Changes to a minibinder for the dTTP/UTP pyrophosphatase from Lentisphaerota

Target, dTTP/UTP pyrophosphatase: MEIILASGSPRRRELLESFRIPFRVFVPEVTELEQGVDFRTVAVSNAELKADAAAEVFPDALVIGADTVIELEHSILGKPSGRENAEQMLLRMSGRSHNVVTGVCMACRNRQIRICFADVSKVFFKEIGLETIRHYMSLVNVMDKAGAYAVQEHGELIIDRVEGSVNNVIGLPVERIAETLRLNGLL
Starting binder: MRKLAAFKVEGDYLVIYLLVSYFDLSPEELERIREEVQRLNRERRAKGLPIYQRIEQFEPENLPESQ

Predicted complex (target, then binder):
């Protein structure tokens, strides 16, 4: 059964490649939810929208939709609006933890398959000040990253530890995807 | 032998509650869950039902009452 990654994210493509699962990419056009009951529901609903759009085009394929949400203090963090905002985001995370939630939906329309889950990682930041933050920002383009950071880019400067999947924090919980497929006899 | 998962039918969905952290499951434990999931999938197919699933990680306040 062919696998379609319903995402234009280079990080998700690279992660899925690293698990040696053959796939193609299809980038769906969908209107994502920016609000919802809770962050898990938002992430899963957006993953479902992407998977459903791809499943209409490739009804015999197993399509994988995903959406990643960063939650801090009961709000969703998007990309910074400017460099001062990026500094404030990183200061807010200093010495604290926050959640990274990726919703996943795997579907095959013609086989009537639809399997969804949310994966949650907790990211603990080091205690960092403006000197460290500005150094980090000189090495990483924070402006195109939700929460003003990427764990895979100089993460040792700012991150103490991750509870859960690091791959989930990057953008795709490929371990959970692979095991979920195995649970259902699809891998 | 610890309980690894709980299963609940909600409409067309099979909701699978993993009662042990995904990262703490042994290969043997994963195989036991796999066998039960595939058995339930075969039963649903035999009834003409779709394979619709939502997989949840256990959290104390979200644990369903089971019989």
């Amino acid at each position: 059964m062919e696998i379609i990654l319903a995402s234009g994210s280079p990080r998700r493509r690279e992660l899925l490649e690293s698990f040696r699962i053959p796939f193609r990419v299809f980038v769906p056009e969908v209107t994502e939810l920016e609000q919802g009951v809770d962050f898990r529901t938002v992430a899963v609903s957006n993953a479902e929208l992407k998977a459903d759009a791809a499943a209409e085009v490739f009804p015999d394929a197993l399509v994988i939709g995903a959406d990643t949400v960063i939650e801090l203090e009961h709000s969703i963090l998007g990309k910074p609006s400017g460099r001062e905002n990026a500094e404030q985001m990183l200061l807010r995370m200093s010495g604290r933890s926050h959640n990274v939630v990726t919703g996943v939906c795997m579907a095959c329309r013609n086989r009537q398959i639809r399997i969804c889950f949310a994966d949650v990682s907790k990211v603990f930041f080091k205690e960092i000040g403006l000197e460290t933050i500005r150094h980090y920002m000189s090495l990483v383009n924070v402006m195109d990253k939700a929460g003003a950071y990427a764990v895979q880019e100089h993460g040792e400067l700012i991150i103490d530890r991750v509870e859960g999947s690091v791959n989930n924090v990057i953008g795709l919980p490929v371990e959970r995807i692979a095991e979920t497929l195995r649970l259902n006899g699809l891998l | 032998m610890r309980k690894l998962a709980a299963f609940k039918v909600e409409g067309d969905y099979l909701v699978i509650y993993l009662l042990v952290s995904y990262f703490d499951l042994s290969p043997e434990e994963l195989e036991r869950i796999r066998e039960e999931v595939q058995r339930l999938n075969r039963e649903r197919r035999a009834k003409g039902l779709p394979i619709y699933q939502r997989i949840e990680q256990f959290e104390p306040e979200n644990l369903p009452e089971s019989q």

Every structure and every effect on binding below was computed, not measured, and could be wrong.

1. The first design carried K8R + F58Q, with the starting binder as the template. Lys8 sits in the binder's first strand and Phe58 at the end of its third, and neither had a steady contact with the target. The design ranked better and became the template. Arg8 and Gln58 made no steady contact either. Elsewhere, the binder's Tyr13 now packed on the target's Arg114, while its Ile55 stopped packing on Ile115. These contacts don't explain the gain.

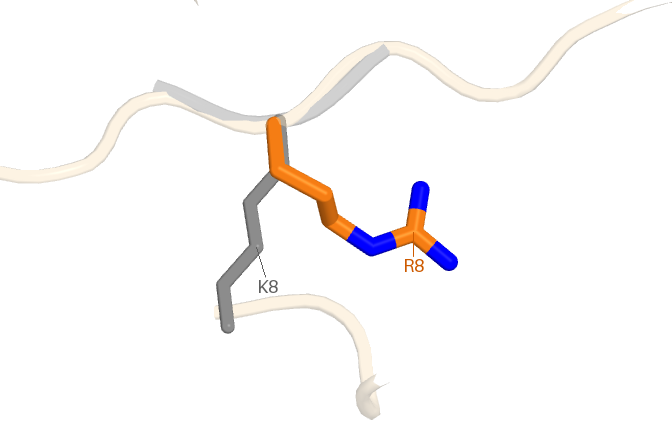
K8R in close-up, old side chain gray and new one orange, with no target residue (blue in these views) close enough to be drawn. The close-ups each come from a single predicted structure, whose polar contacts are dashed; the discussion ignores those that don't recur across predictions.

2. Next came Y13D + R34K + Q53V. In the template, Tyr13 in strand 2 hydrogen-bonded to and packed on the target's Arg114, and Arg34 in helix 1 packed on Arg182 and Leu183. Gln53 in strand 3 paired through its backbone with Arg114 and Cys116, packed on Ile115 and hydrogen-bonded to Asn184. Predicted affinity fell sharply, and the template stayed. The model could not place this design with confidence, so its new contacts can't be read. One likely factor is that valine's nonpolar side chain can't replace glutamine's hydrogen bond to Asn184.

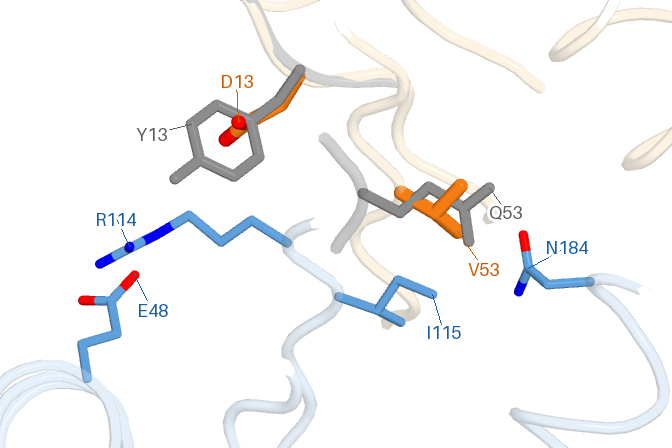
Q53V and Y13D, the variant laid onto the earlier design's pose, with target residues Glu48, Arg114, Ile115 and Asn184.

3. The third design combined L19P + I33V + E59P. Leu19 in strand 2 and Glu59 in a loop had no steady target contact, while Ile33 in helix 1 packed on the target's Leu183. By the score this design was superior, and it became the template. Val33 only grazed Leu183, and the two prolines touched nothing steadily. In the nearby loop, however, Tyr22 exchanged its packing on Arg176 for a hydrogen bond to Glu179, and Phe23 now packed on Arg176 and Glu179. Those gains may account for the better rank, but which replacement brought them is unknown.

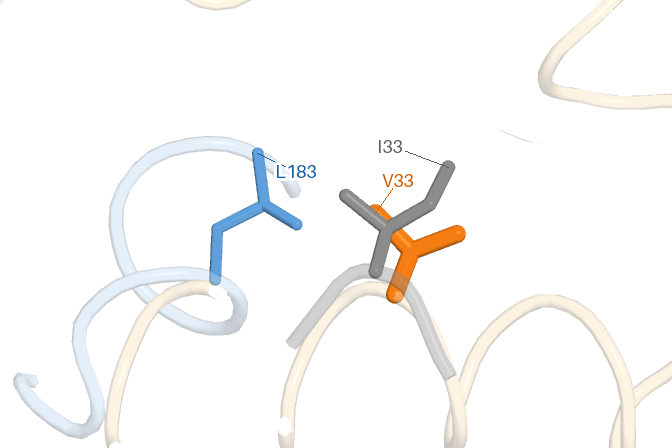
I33V in close-up, with the target's Leu183.

4. Y13I + L30M + Q53M followed. Tyr13 now made only slight contact with the target's Arg114, and Leu30 in helix 1 likewise with Glu179. Gln53 held the same contacts as before. The replacements were predicted to be very harmful together, and the template stayed. Ile13 lost its contact, and Met30 still grazed Glu179. Met53 kept the backbone pairing and the packing on Ile115, but it only packed on Asn184 where glutamine had hydrogen-bonded. As with valine, the missing polar group may be part of the problem.

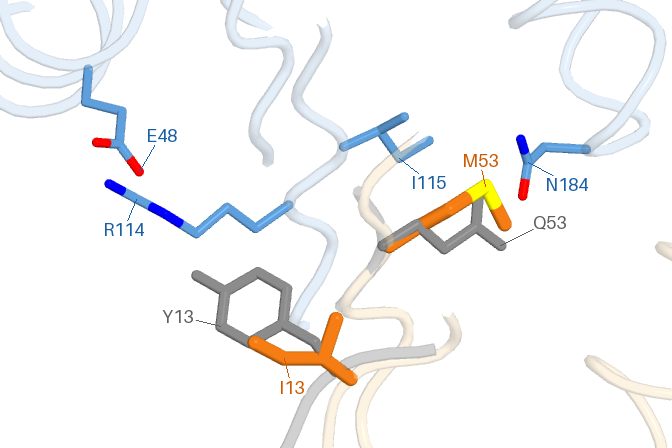
Q53M and Y13I, with target residues Glu48, Arg114, Ile115 and Asn184.

5. The fifth design was Y13W + R34M. Tyr13 still grazed Arg114. Arg34 formed a salt bridge with the target's Glu179 and packed on Arg182 and Leu183, despite sharing a positive charge with Arg182. This design ranked worse, though not drastically, and was not kept. Trp13 packed on Arg114 and Cys116, and Met34 still packed on Arg182 and Leu183. But uncharged methionine can't form the salt bridge, which may have cost more than the tryptophan gained. Tyr22's hydrogen bond to Glu179 and Val37's packing on Leu183 also disappeared.

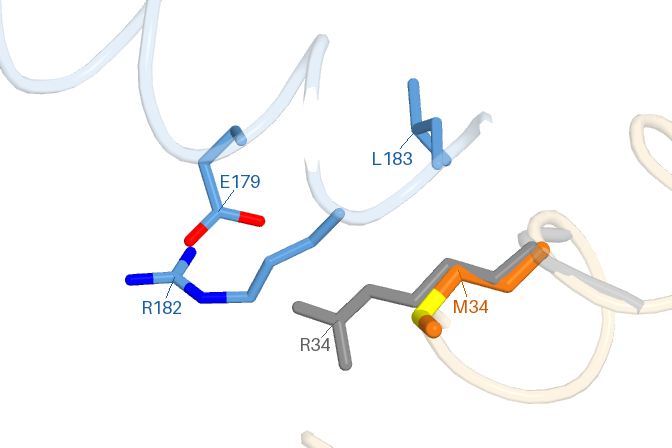
R34M in close-up, with target residues Glu179, Arg182 and Leu183.

6. P50T + I55D changed a loop and strand 3. Pro50 packed on the target's Gln112. Ile55 packed on Ile115 and Thr180 and paired through its backbone with Cys116. Predicted affinity dropped a long way, so the template was unchanged. No reliable placement came out of the model. Aspartate probably suits this spot badly, since it puts a charge where a greasy side chain had packed on Ile115.

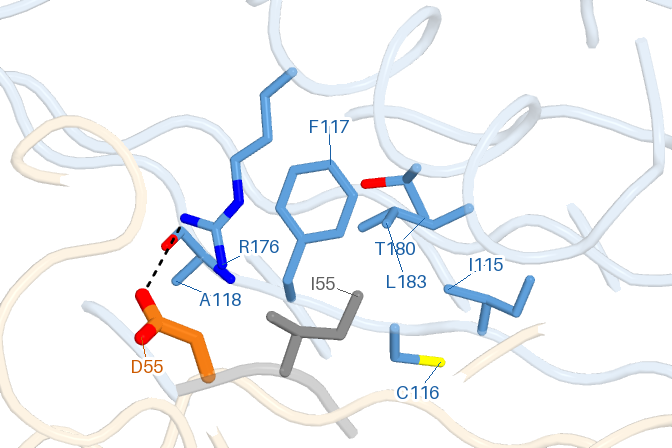
I55D, with target residues Ile115, Cys116, Phe117, Ala118, Arg176, Thr180 and Leu183.

7. R8K + V33I + Q58F returned three positions to their starting residues. Arg8 and Gln58 had no steady target contact, and Val33 grazed Leu183. Predicted affinity was essentially unchanged; the replacements looked harmless, and the template stayed. Lys8 and Phe58 remained without steady contact, and Ile33 grazed Leu183 just as valine had. Both are small, greasy side chains, which may be why the helix accepted either.

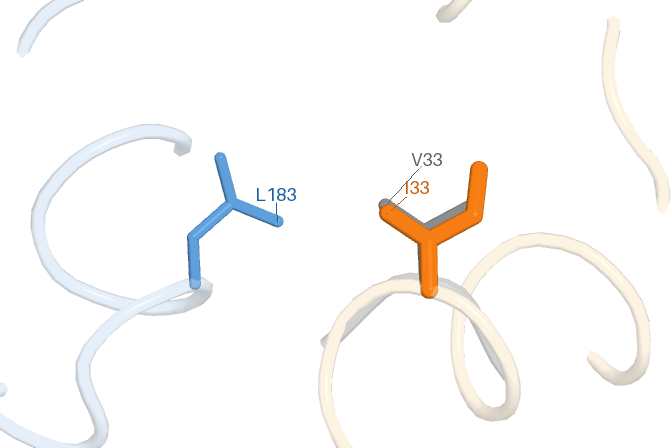
V33I in close-up, with the target's Leu183.

8. Then came Y22K + I55V. Tyr22 hydrogen-bonded to and packed on the target's Glu179, and Ile55 held its place against Ile115, Thr180 and Cys116. The design was far inferior by the score, and the template stood. Its pose was too uncertain to read. Lysine's charge is opposite to that of Glu179, so charge alone doesn't explain the fall; the loss of tyrosine's aromatic ring may matter more. The share due to the slightly smaller Val55 can't be separated.

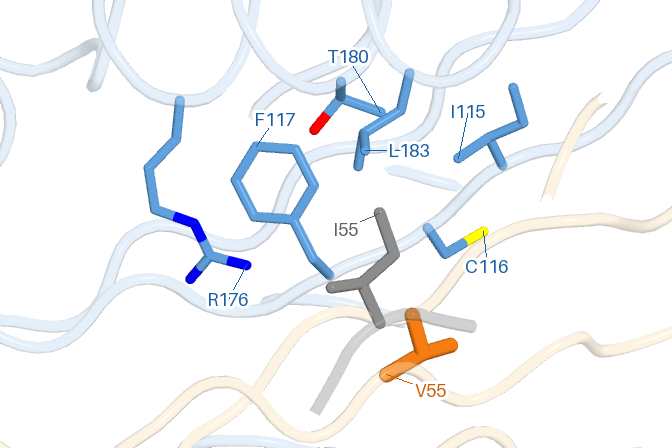
I55V, the variant laid onto the earlier design's pose, with target residues Ile115, Cys116, Phe117, Arg176, Thr180 and Leu183.

9. Y52D + Q53G altered two neighbors in strand 3. Tyr52 packed on the target's Arg114, while Gln53 had its backbone pairing, its packing on Ile115 and its hydrogen bond to Asn184. Together the replacements were predicted to be highly damaging, and the design was dropped. Again there was no trustworthy pose. Glycine has no side chain with which to reach Ile115 or Asn184, a plausible part of the loss.

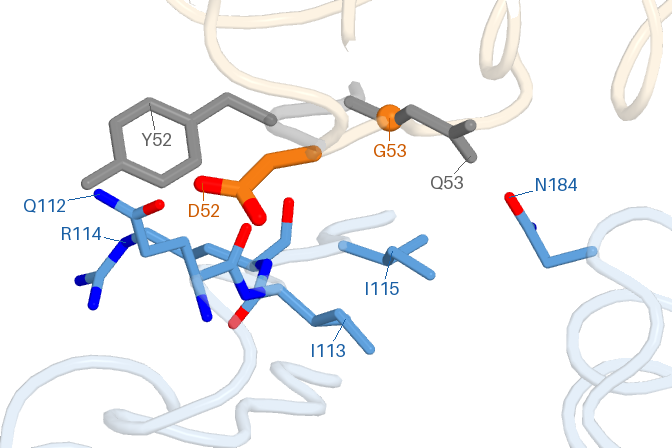
Q53G and Y52D, the variant laid onto the earlier design's pose, with target residues Gln112, Ile113, Arg114, Ile115 and Asn184.

10. The tenth design held Y22V + F23W + Q57P. Tyr22 contacted Glu179 as before, Phe23 packed on Arg176 and Glu179, and Gln57 in strand 3 hydrogen-bonded to and packed on Arg176. It ranked much worse, leaving the template in place. Val22 packed on Glu179 and Leu183, and Trp23 on Ala178, Glu179 and Arg182, but Pro57 had no steady contact. Arg34 also lost its salt bridge to Glu179. Neither valine nor proline has a polar side chain to restore the lost hydrogen bonds, which probably contributed.

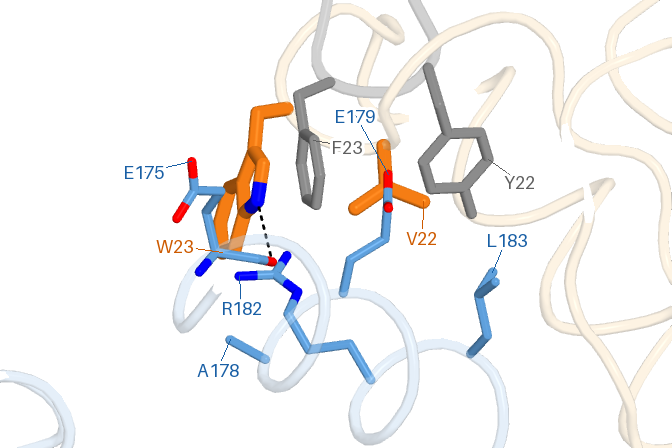
F23W and Y22V, the old binder laid onto the new pose, with target residues Glu175, Ala178, Glu179, Arg182 and Leu183.

11. L18V + Q38Y came next. Leu18 in strand 2 grazed the target's Leu183. Gln38 in helix 1 used its side chain to hydrogen-bond to the backbone of Arg182 and Leu183, and it packed on Asn184. Predicted affinity decreased greatly, and the template carried on. The model gave no dependable pose. Tyrosine is much bulkier than glutamine and may not fit there.

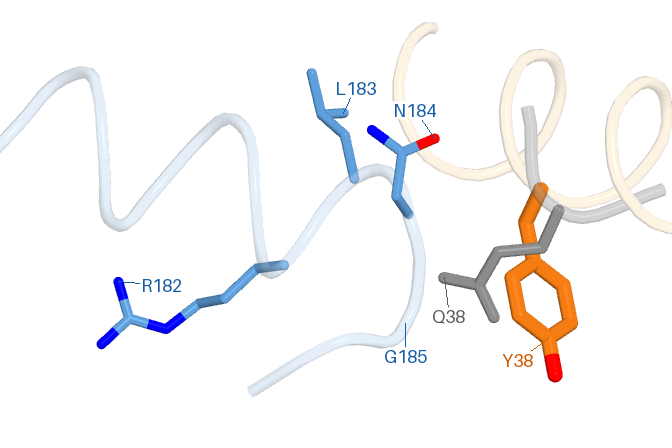
Q38Y in close-up, with target residues Arg182, Leu183, Asn184 and Gly185.

12. R34N + Q38N + Q57D changed three polar contacts: Arg34 with Glu179, Arg182 and Leu183; Gln38 with the backbone of Arg182 and Leu183, and with Asn184; and Gln57 with Arg176. The design fell far behind by the score and was set aside. Asp57 did form a salt bridge with Arg176, yet Asn34 only packed on Leu183, and Asn38 merely grazed it. Asparagine is shorter than arginine or glutamine, so limited reach is a likely reason.

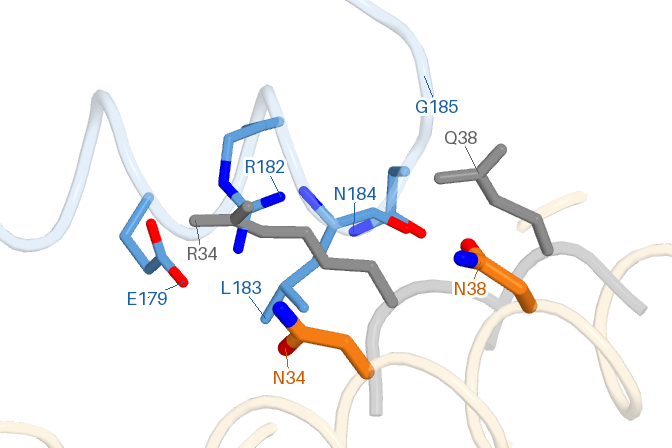
R34N and Q38N, with target residues Glu179, Arg182, Leu183, Asn184 and Gly185.

13. With V37F + Q53R + Q57E, the residues replaced were Val37, which packed on the target's Leu183 from helix 1, and the two strand 3 glutamines, Gln53 and Gln57, with their contacts as before. The trio was predicted to be severely harmful, and the template remained. The pose was not reliable enough to show what the new residues did. Phenylalanine is much larger than valine and may crowd the helix against the target.

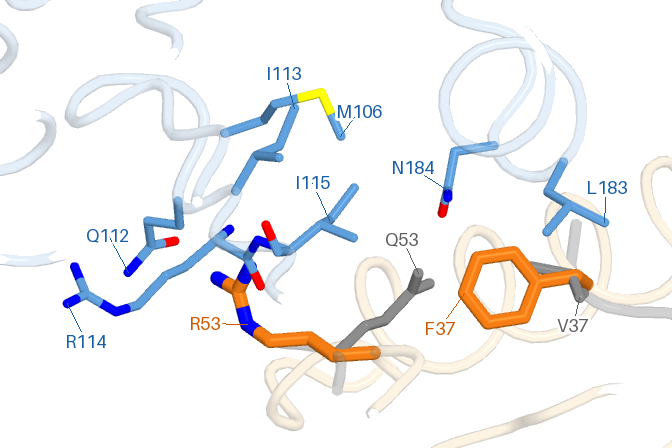
Q53R and V37F, the variant laid onto the earlier design's pose, with target residues Met106, Gln112, Ile113, Arg114, Ile115, Leu183 and Asn184.

14. S21D + L30K was the next pair. Ser21, in a loop, had no steady target contact, and Leu30 grazed Glu179. Predicted affinity rose, and this design became the template. Asp21 still touched nothing steadily, and Lys30 grazed Glu179 much as leucine had. Val33 now packed more firmly on Leu183. A positive lysine near a negative glutamate is a sensible match and may have helped, though no salt bridge was seen.

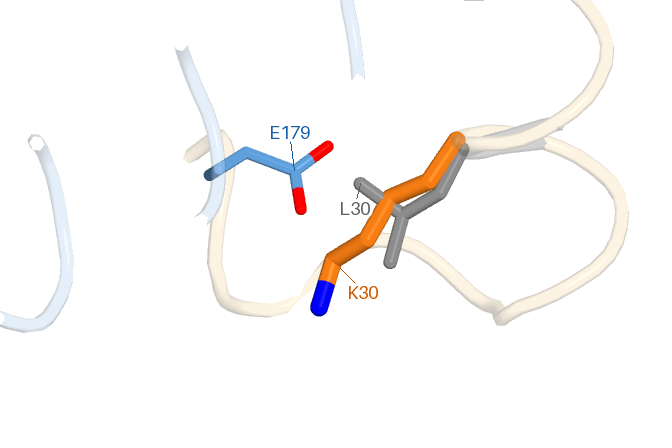
L30K in close-up, with the target's Glu179.

15. R34D + V37A + R54P was then tried on this new template. Arg34 had its salt bridge to Glu179 and its packing on Arg182 and Leu183, Val37 packed on Leu183, and Arg54 in strand 3 grazed Cys116. The design was vastly inferior by the score, so it went no further. It had no confident placement either. Asp34 would bring a negative charge toward Glu179, and that repulsion is a likely contributor.

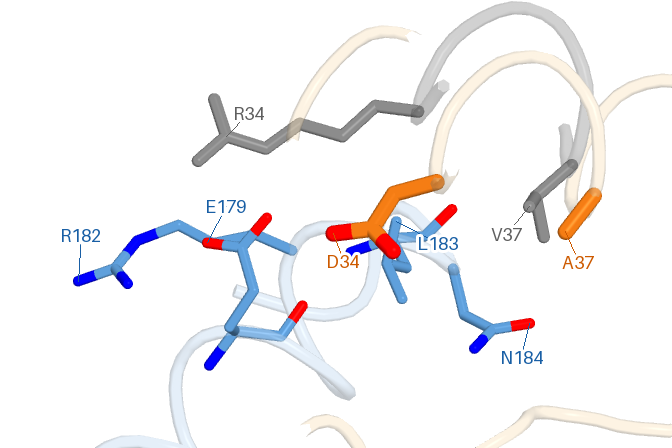
R34D and V37A, the variant laid onto the earlier design's pose, with target residues Glu179, Arg182, Leu183 and Asn184.

16. R34Y + I51H again replaced Arg34, along with Ile51, which paired through its backbone with the target's Gln112 and Arg114 and packed on Ile113. The design ranked about level with the template, which was kept. Tyr34 packed on Arg182 and Leu183 without the salt bridge. His51 kept all of isoleucine's contacts and added packing and a hydrogen bond to Asn184. That polar gain may have offset the lost salt bridge and some weakened contacts of Val37 and Gln38.

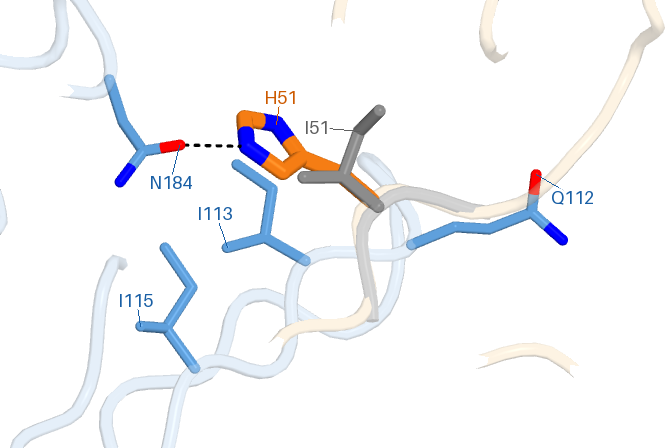
I51H in close-up, with target residues Gln112, Ile113, Ile115 and Asn184.

The best design overall was therefore the one from the fourteenth paragraph, carrying K8R + L19P + S21D + L30K + I33V + F58Q + E59P. It was predicted to bind far better than the starting binder, and its modelled interface was confident.

Final binder: MRKLAAFRVEGDYLVIYLPVDYFDLSPEEKERVREEVQRLNRERRAKGLPIYQRIEQQPPENLPESQ

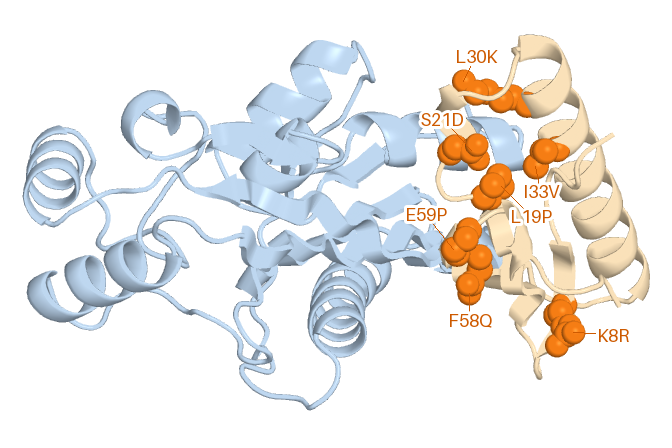
The whole final complex, target pale blue and binder pale orange, with the side chains that differ from the start as orange spheres.

What does this target want from a binder? The predictions favor an edge strand that pairs with the target's 112–116 strand. There, position 53 favors glutamine, which is polar and long enough to reach Asn184; valine, methionine, glycine and arginine all appeared in designs that fell far. Position 55 favors isoleucine against Ile115 and Thr180, and a charge there is best avoided. Position 51 seems more tolerant, since histidine was accepted alongside another change.

Against the target's helix and its Leu183, the predictions favor a small greasy residue at 33, where valine and isoleucine did equally well, and valine at 37, where both a larger and a smaller residue came with large losses. Glutamine suits 38, tyrosine suits 22 beside Glu179, and a positive residue suits 34. Tyrosine at 34 was tolerated together with His51, but aspartate is a poor prospect. At 57, glutamine remains the safest choice: even a new salt bridge to Arg176 didn't rescue its design.

Most of these replacements were tested in company, so the blame at any single position stays uncertain. The gains came from designs that left the main contact residues alone and changed mostly residues with little or no target contact, even where the contacts can't say why.